# Side-chain changes in a minibinder against a phage-barnase-EndoU-colicin-like nuclease domain

A proline set among the lysines and arginines of a loop is the most distinctive residue of this site. The target was the Phage-Barnase-EndoU-ColicinE5/D-RelE like nuclease 2 domain-containing protein from Bacteria candidate phyla, and the starting design was a helical minibinder of 66 residues.

Target sequence: MALPPLIIFPTEAEYRTYFINKYVGQANSVITFDGITVRFFRENFNHAFFTSSSRKFPRKDQFDRSRAERIDWIKHVLEDPAMEVYRRVMPNGKVRRIVLEPTTPYAVIIQIDPKDCTQARFITAYIVNSSSAVKKMRSNPKW

Starting binder sequence: MALYEMSLADLYALYDKYERQAKATSDPEELESLKKIMNEIMSVMLVKEEREFHDPESEAALKKSQ

Modelled complex:
């Protein structure tokens, strides 16, 4: 369905509080359209809503308001059966699910628990900012 | 070796090593130190992963904030 409106706050701290209140904690987990329980952790805020200010020294050091404005999109995209869903096996054998909203496009990345395929944790989410990046995501096997 | 110089495969292996130590420890100070290291590794890994999907033109546009 239609994506949620953007959320607008003056400060990073307000976005952080909103994210924690909405997603973090066992009472707040999101259930995907196909029944996977996705857990979120406080550390996810710095991972998902920060980008790197340096090409040479990559790390999440710069708050990205555009990503934070879309906090509500994460739950919406994970719950929507109309999204494109891809599977990526990482070098350490861990399994990632890429959930792609194709009109923006927007991606939500979760990691499946290696011991229980009905459990996952949130990794990151962002606007996919080029057609070649979308193609690379779509080159992964469909879930 | 600095984290920035490591391959994604080596970063995942390092993260997994610290995760195993974090699960095994009963020392709260060691656990807190391991969580900090793991968060830094994840920070580097995610930037490298996101760059795998970006084309050069899009990356150049993002760098214009310099």
């Amino acid at each position: 369905m239609a994506l949620p409106p953007l959320i607008i706050f003056p400060t990073e701290a307000e976005y952080r509080t909103y994210f924690i209140n909405k997603y973090v904690g066992q009472a707040n987990s999101v259930i995907t359209f196909d029944g996977i329980t996705v857990r979120f952790f406080r550390e996810n805020f710095n991972h998902a809503f920060f980008t790197s200010s340096s090409r040479k020294f990559p790390r999440k050091d710069q708050f990205d308001r555009s990503r934070a404005e879309r906090i509500d999109w994460i739950k919406h995209v994970l719950e929507d059966p109309a999204m494109e869903v891809y599977r990526r096996v990482m070098p350490n054998g861990k399994v990632r699910r890429i959930v792609l909203e194709p009109t923006t496009p927007y991606a939500v990345i979760i990691q499946i628990d290696p011991k229980d395929c009905t459990q996952a944790r949130f990794i990151t989410a962002y606007i996919v900012n080029s057609s070649s990046a979308v193609k690379k995501m779509r080159s992964n096997p469909k879930w | 070796m600095a984290l920035y110089e490591m391959s994604l495969a080596d970063l995942y292996a390092l993260y997994d090593k610290y995760e195993r130590q974090a699960k095994a420890t009963s020392d709260p100070e060691e656990l807190e130190s391991l969580k900090k290291i793991m968060n830094e590794i994840m920070s580097v890994m995610l930037v490298k992963e996101e760059r795998e999907f970006h084309d050069p033109e899009s990356e150049a546009a993002l760098k214009k904030s310099q």

All structures and shifts in binding described here were computed, not measured. Each variant changed only the binder and was built on the current lead, initially the starting design.

## 1. S43Q, V44K and V47L

In binder helix 2, Ser43 hydrogen-bonded to the backbone of target Lys60, Val44 grazed Pro58 and Arg59, and Val47 nestled against all three and Ser52. With these changes, predicted binding came out weaker than for the current lead. Gln43 kept the bond and Lys44 bonded to the Pro58 backbone, but Leu47 lost Ser52, and binder Arg51 released target Ser54 and Arg55. The longer side chains may have disturbed the fit against this loop.

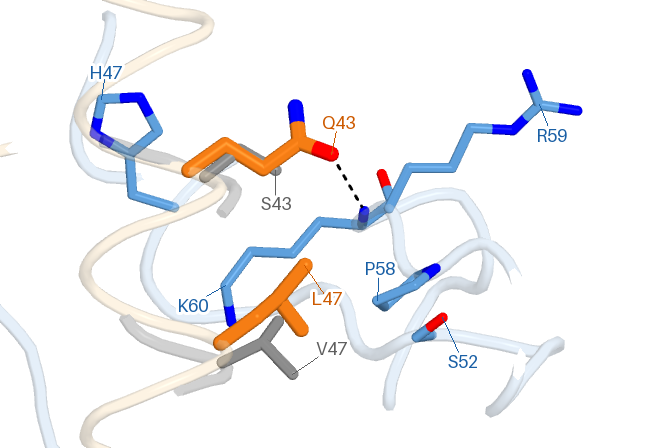
V47L and S43Q near target Ser52, Pro58 and Lys60, with old side chains gray, new ones orange and target residues blue. Only one of the repeated predictions is pictured each time, with dashes for its possible hydrogen bonds; the text counts only contacts that most of the models share.

## 2. Y4D, R51I and F53E

Binder Tyr4 lay against target Phe57 and Pro58, Arg51 bonded to the Ser54 and Arg55 backbone, and Phe53 touched Ala133, Lys136 and Met137. The predicted consequence of these changes was that binding worsened sharply. No reliable pose emerged, perhaps because several separate footholds were altered together.

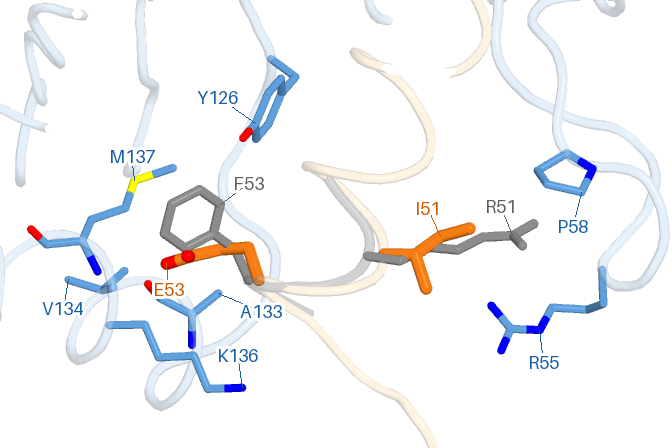
F53E and R51I, laid onto the earlier design's pose, near target Arg55, Lys136 and Met137.

## 3. Y4W, E40Y and V47Y

Binder Tyr4 and Val47 both met target Pro58, while Glu40 brushed Arg59. In modelled binding, these changes made the binder far inferior to the current lead. Trp4 preserved its packing and Tyr40 made little contact, while Tyr47 traded target Arg59 and Lys60 for Arg55. Binder Ser43 and Arg51 lost their bonds to the target backbone, suggesting that a ring at position 47 crowded the loop.

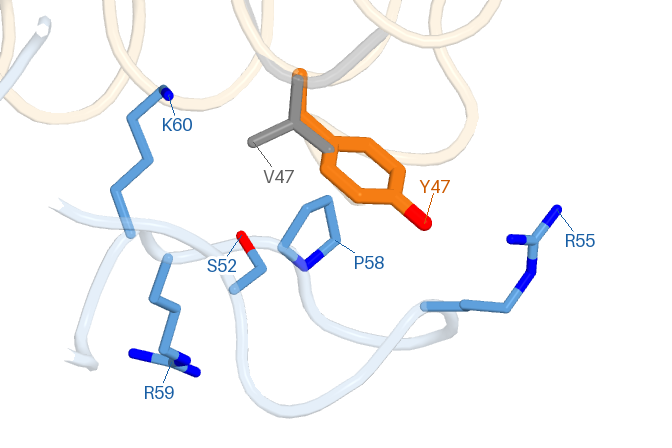
V47Y beside target Ser52, Arg55 and Pro58.

## 4. A9V, E49F and F53Y

Binder Ala9 skimmed target Pro91, Glu49 formed a salt bridge with Arg96, and Phe53 rested on the helix bearing Met137. The outcome was a binder predicted to be on par with the current lead, so the changes were not kept. Val9 pressed against Pro91, Phe49 covered target Met90, Arg96 and Ile109, and Tyr53 hydrogen-bonded to Arg88 and Asn140. These gains may have offset the lost salt bridge.

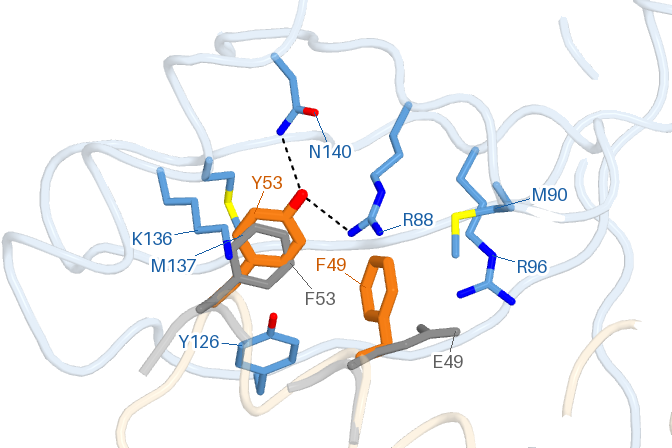
F53Y and E49F among target Arg88, Met90, Arg96 and Asn140.

## 5. Y4E and S33R

Binder Tyr4 contacted target Phe57 and Pro58, whereas Ser33 had no lasting partner. With both changed, computed binding came out about equal to that of the current lead, which was retained. Glu4 kept the packing and, like binder Glu40, formed a salt bridge with target Arg59. Arg33 remained free. Surface ion pairs often barely repay the cost of shedding water, which may have applied here.

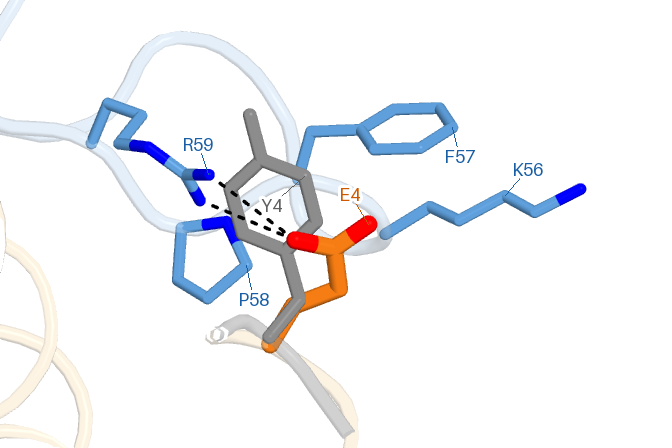
Y4E beside target Phe57, Pro58 and Arg59.

## 6. S43F, F53A and E59I

Binder Ser43 bonded to target Lys60, Phe53 leaned on Lys136 and Met137, and Glu59 paired with Arg55. As a consequence of these changes, binding was predicted to worsen greatly. The binder could not be placed with confidence. Plausibly, phenylalanine was too large for the serine's space, while alanine left the target helix uncovered.

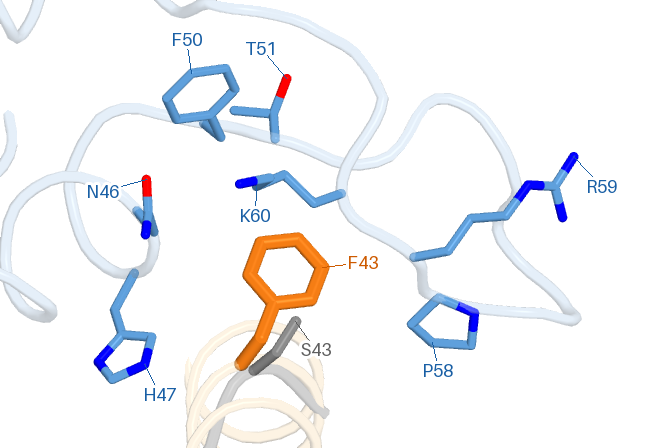
S43F near target His47, Arg59 and Lys60.

## 7. V44L, V47A and D55N

Binder Val47 sat against the target's Pro58 loop, which Val44 only brushed, and Asp55 grazed target Ser130 and Ser132. In predicted binding, these changes left the binder inferior to the current lead. Leu44 engaged Pro58 and Arg59, and the Asn55 backbone bonded to target Asn129, but Ala47 retained only Pro58. The additions apparently did not replace the valine's packing.

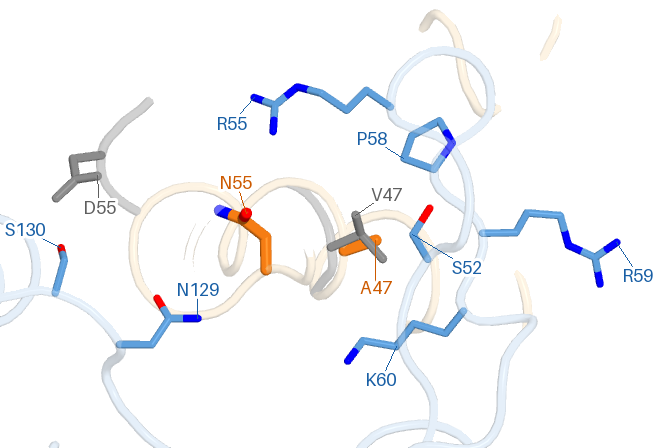
V47A and D55N with target Ser52, Pro58, Lys60 and Asn129.

## 8. S43Y, D55Y and K63D

Binder Ser43 held the backbone of target Lys60, Asp55 made marginal contact, and Lys63 lay near the like-charged target Arg55. The result was a binder expected to be far looser than the current lead. There was no dependable pose to interpret. As in variant 6, an aromatic ring at position 43 may have obstructed close approach.

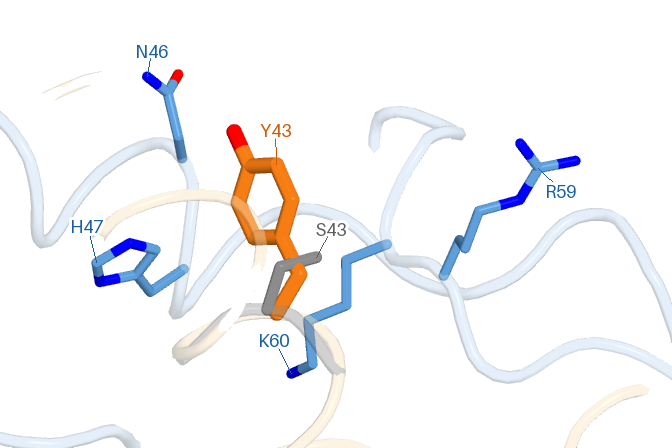
S43Y near target Asn46, His47 and Lys60.

## 9. Y12H, E32R and L62Y

Tyr12, in binder helix 1, covered target Met90, Pro91 and Asn92, while Glu32 and Leu62 lacked stable contacts. With these changes, predicted binding came out stronger, and the variant became the current lead. His12 kept the same partners, Arg32 stayed unengaged, and Tyr62 reached target Ile127 from binder helix 3. That added packing may have helped, although no change was tested alone.

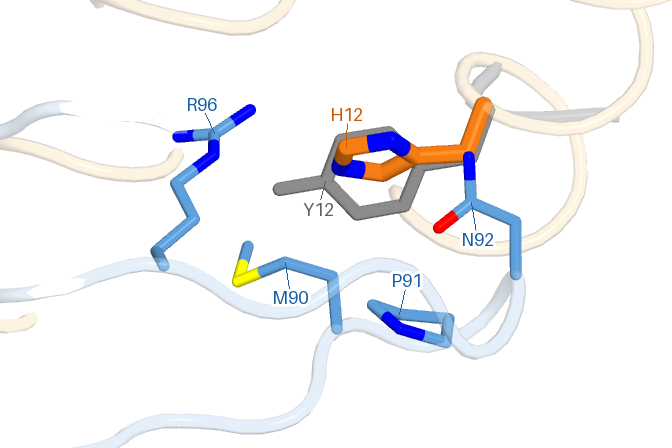
Y12H against target Met90, Pro91 and Asn92.

## 10. D16S, E19Q and R51E

Binder Asp16 engaged target Asn92 and Lys94, Glu19 paired with Lys94 and Arg121, and Arg51 bonded to the Ser54 and Arg55 backbone. The computed consequence of replacing them was that binding worsened. Ser16 and Gln19 scarcely reached the target, and Glu51 exchanged the backbone bonds for a salt bridge with Arg55. Relieving charge repulsion there probably could not compensate for the lost polar contacts.

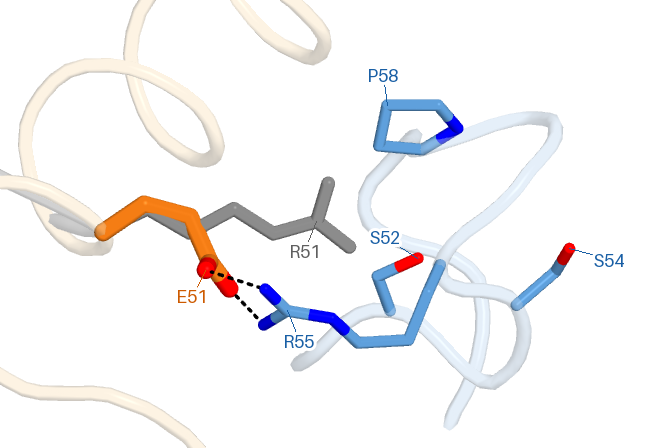
R51E beside target Ser54 and Arg55.

## 11. E19K, V47F and F53M

Binder Glu19 bridged target Lys94 and Arg121, Val47 fitted the Pro58 loop, and Phe53 met Lys136 and Met137. In expected affinity, these changes made the binder far inferior to the current lead. Its placement was uncertain. Lysine facing basic residues and another ring at position 47 were both plausible causes.

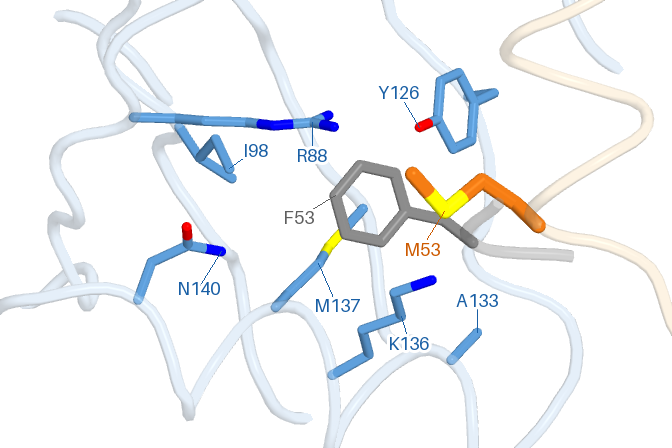
F53M, laid onto the earlier design's pose, near target Tyr126, Lys136 and Met137.

## 12. Y4S, D16S and L46I

Binder Tyr4 touched target Phe57 and Pro58, Asp16 engaged Asn92 and Lys94, and Leu46 lay on His47 and Ile123. The outcome was a binder modelled as much looser than the current lead. Ser4 lost Phe57 and Ser16 lost the salt bridge. Ile46 added target Lys60 and Thr124, but binder Ser43 came away from Lys60. Losses across the interface may have accumulated.

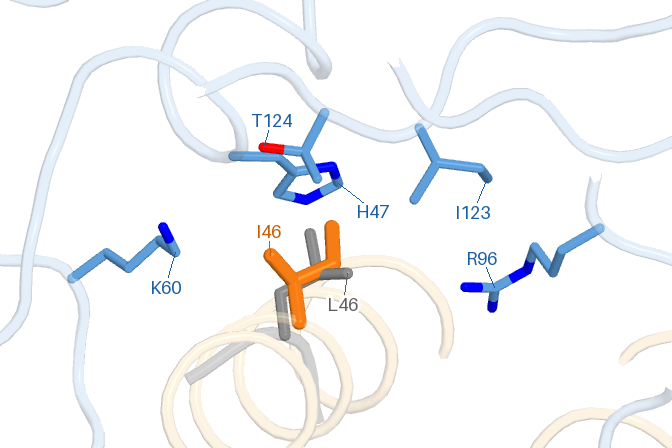
L46I among target His47, Lys60, Ile123 and Thr124.

## 13. Y4E and F53L

Binder Tyr4 rested on target Phe57 and Pro58, and Phe53 on Lys136 and Met137. With these changes, modelled binding came out stronger, and both were carried forward. Binder Glu4 and Glu40 again paired with target Arg59. Leu53 added target Tyr126 and Ala133 and bonded through its backbone to Lys136, although binder Glu52 lost target Arg88. Because Y4E had accompanied no gain in variant 5, the leucine's fit seemed the likelier contributor, though the backgrounds differed.

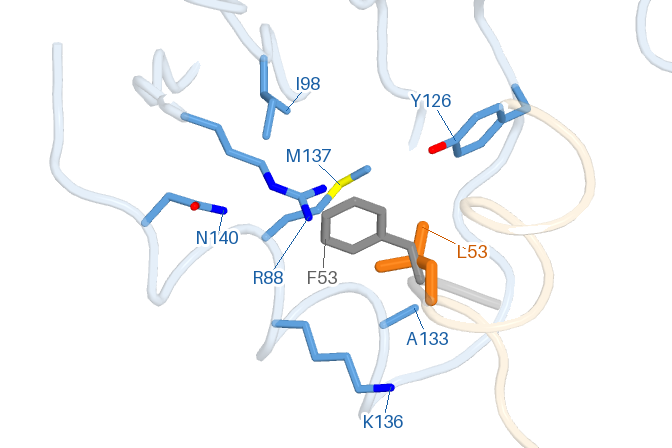
F53L among target Tyr126, Ala133, Lys136 and Met137.

## 14. M45I, K48F and L53E

Binder Met45 and Lys48 had no persistent contacts, while Leu53 packed against target Tyr126 and the Met137 helix. The predicted consequence was that binding held, and the current lead stood. Ile45 remained free, Phe48 reached target Pro58, and Glu53 paired with Arg88 while still touching Lys136 and Met137. The basic rim of this patch apparently accommodated an acid, although Phe48 could have masked a cost.

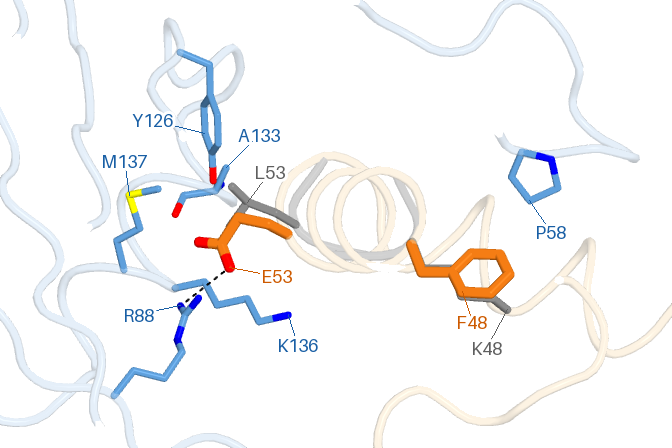
L53E and K48F with target Pro58, Arg88, Lys136 and Met137.

## 15. K48F, S58G and E59L

Binder Lys48 was unengaged. In helix 3, Ser58 bonded to target Lys136, and Glu59 contacted Ser130 and bonded to Ser131 and Ser132. In predicted binding, these changes made the binder superior to the current lead, which it replaced. Phe48 met target Pro58, Gly58 only grazed Arg55, and Leu59 had no steady partner. Binder Tyr62 now bonded to the target Lys56 backbone, and Glu52 regained Arg88. Helix 3 may have settled more favorably toward the basic loop, since K48F had brought no net gain in variant 14.

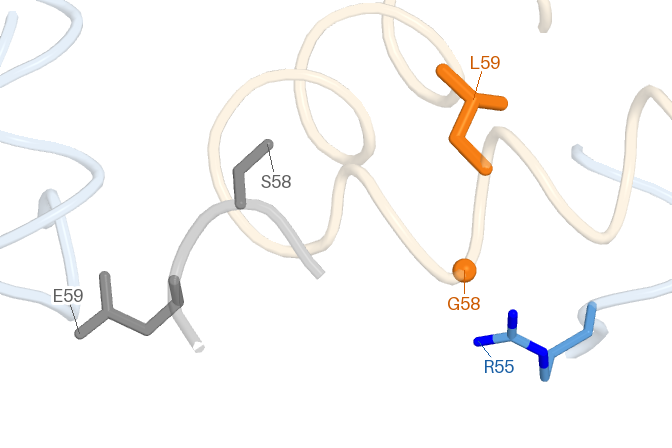
E59L and S58G near target Arg55, with the old binder laid onto the new pose.

## 16. L46F and E49K

Binder Leu46 sat against target His47, Ile123 and Thr124, and Glu49 paired with Arg96. The result was a binder predicted to be far looser than the current lead. No trustworthy pose was obtained. Because variant 4 had tolerated losing this salt bridge, repulsion from Arg96 or crowding by Phe46 seemed more likely explanations.

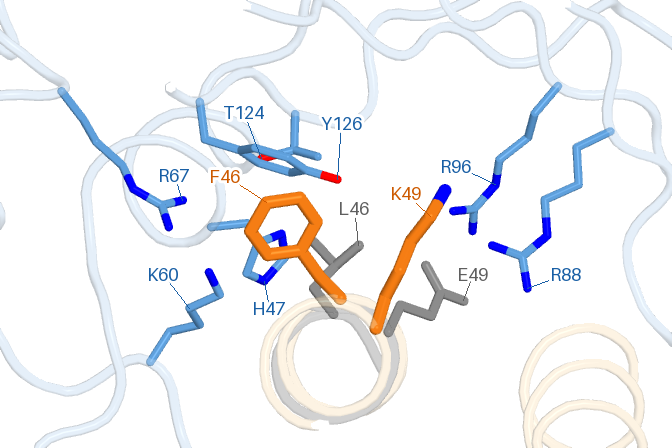
L46F and E49K, laid onto the earlier design's pose, near target His47, Arg96 and Thr124.

## The resulting design and the target's preferences

Variant 15 was the best design overall, carrying Y4E, Y12H, E32R, K48F, F53L, S58G, E59L and L62Y. It was predicted to bind far better than the starting design, through a confidently modelled interface.

Final binder sequence: MALEEMSLADLHALYDKYERQAKATSDPEELRSLKKIMNEIMSVMLVFEERELHDPEGLAAYKKSQ

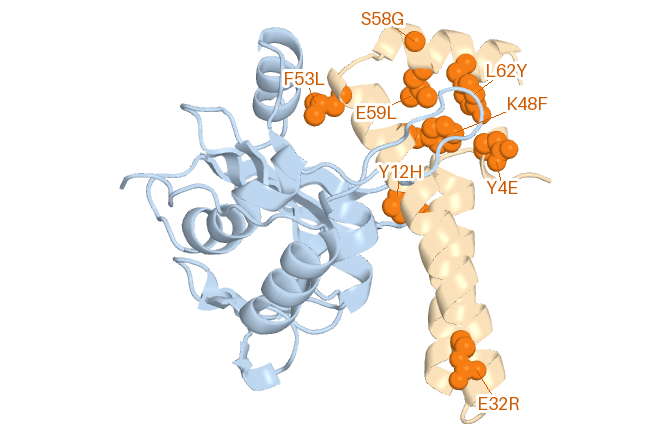
The final complex, with the target pale blue, the binder pale orange and side chains differing from the start as orange spheres.

The predictions favored a binder whose helix 2 carried the interface with closely fitted side chains: Ser43 at the backbone of target Lys60, Leu46 on His47 and Ile123, Val47 against the Pro58 loop, and Arg51 at the Ser54 and Arg55 backbone. Every variant altering one of these binder residues fared worse, although always alongside other changes.

Around this core, the favored designs met the target's basic residues with acids: binder Asp16 and Glu19 at Lys94, Glu49 at Arg96, Glu50 at Lys60 and Arg67, Glu52 at Arg88, and Glu4 and Glu40 at Arg59. Leucine suited binder position 53, though other side chains were tolerated, and aromatic residues at 48 and 62 accompanied gains at the periphery. The predictions argued against rings at binder positions 43, 46 and 47, against shrinking Val47, and against stripping the acids from helix 1 or placing lysine at 19 or 49.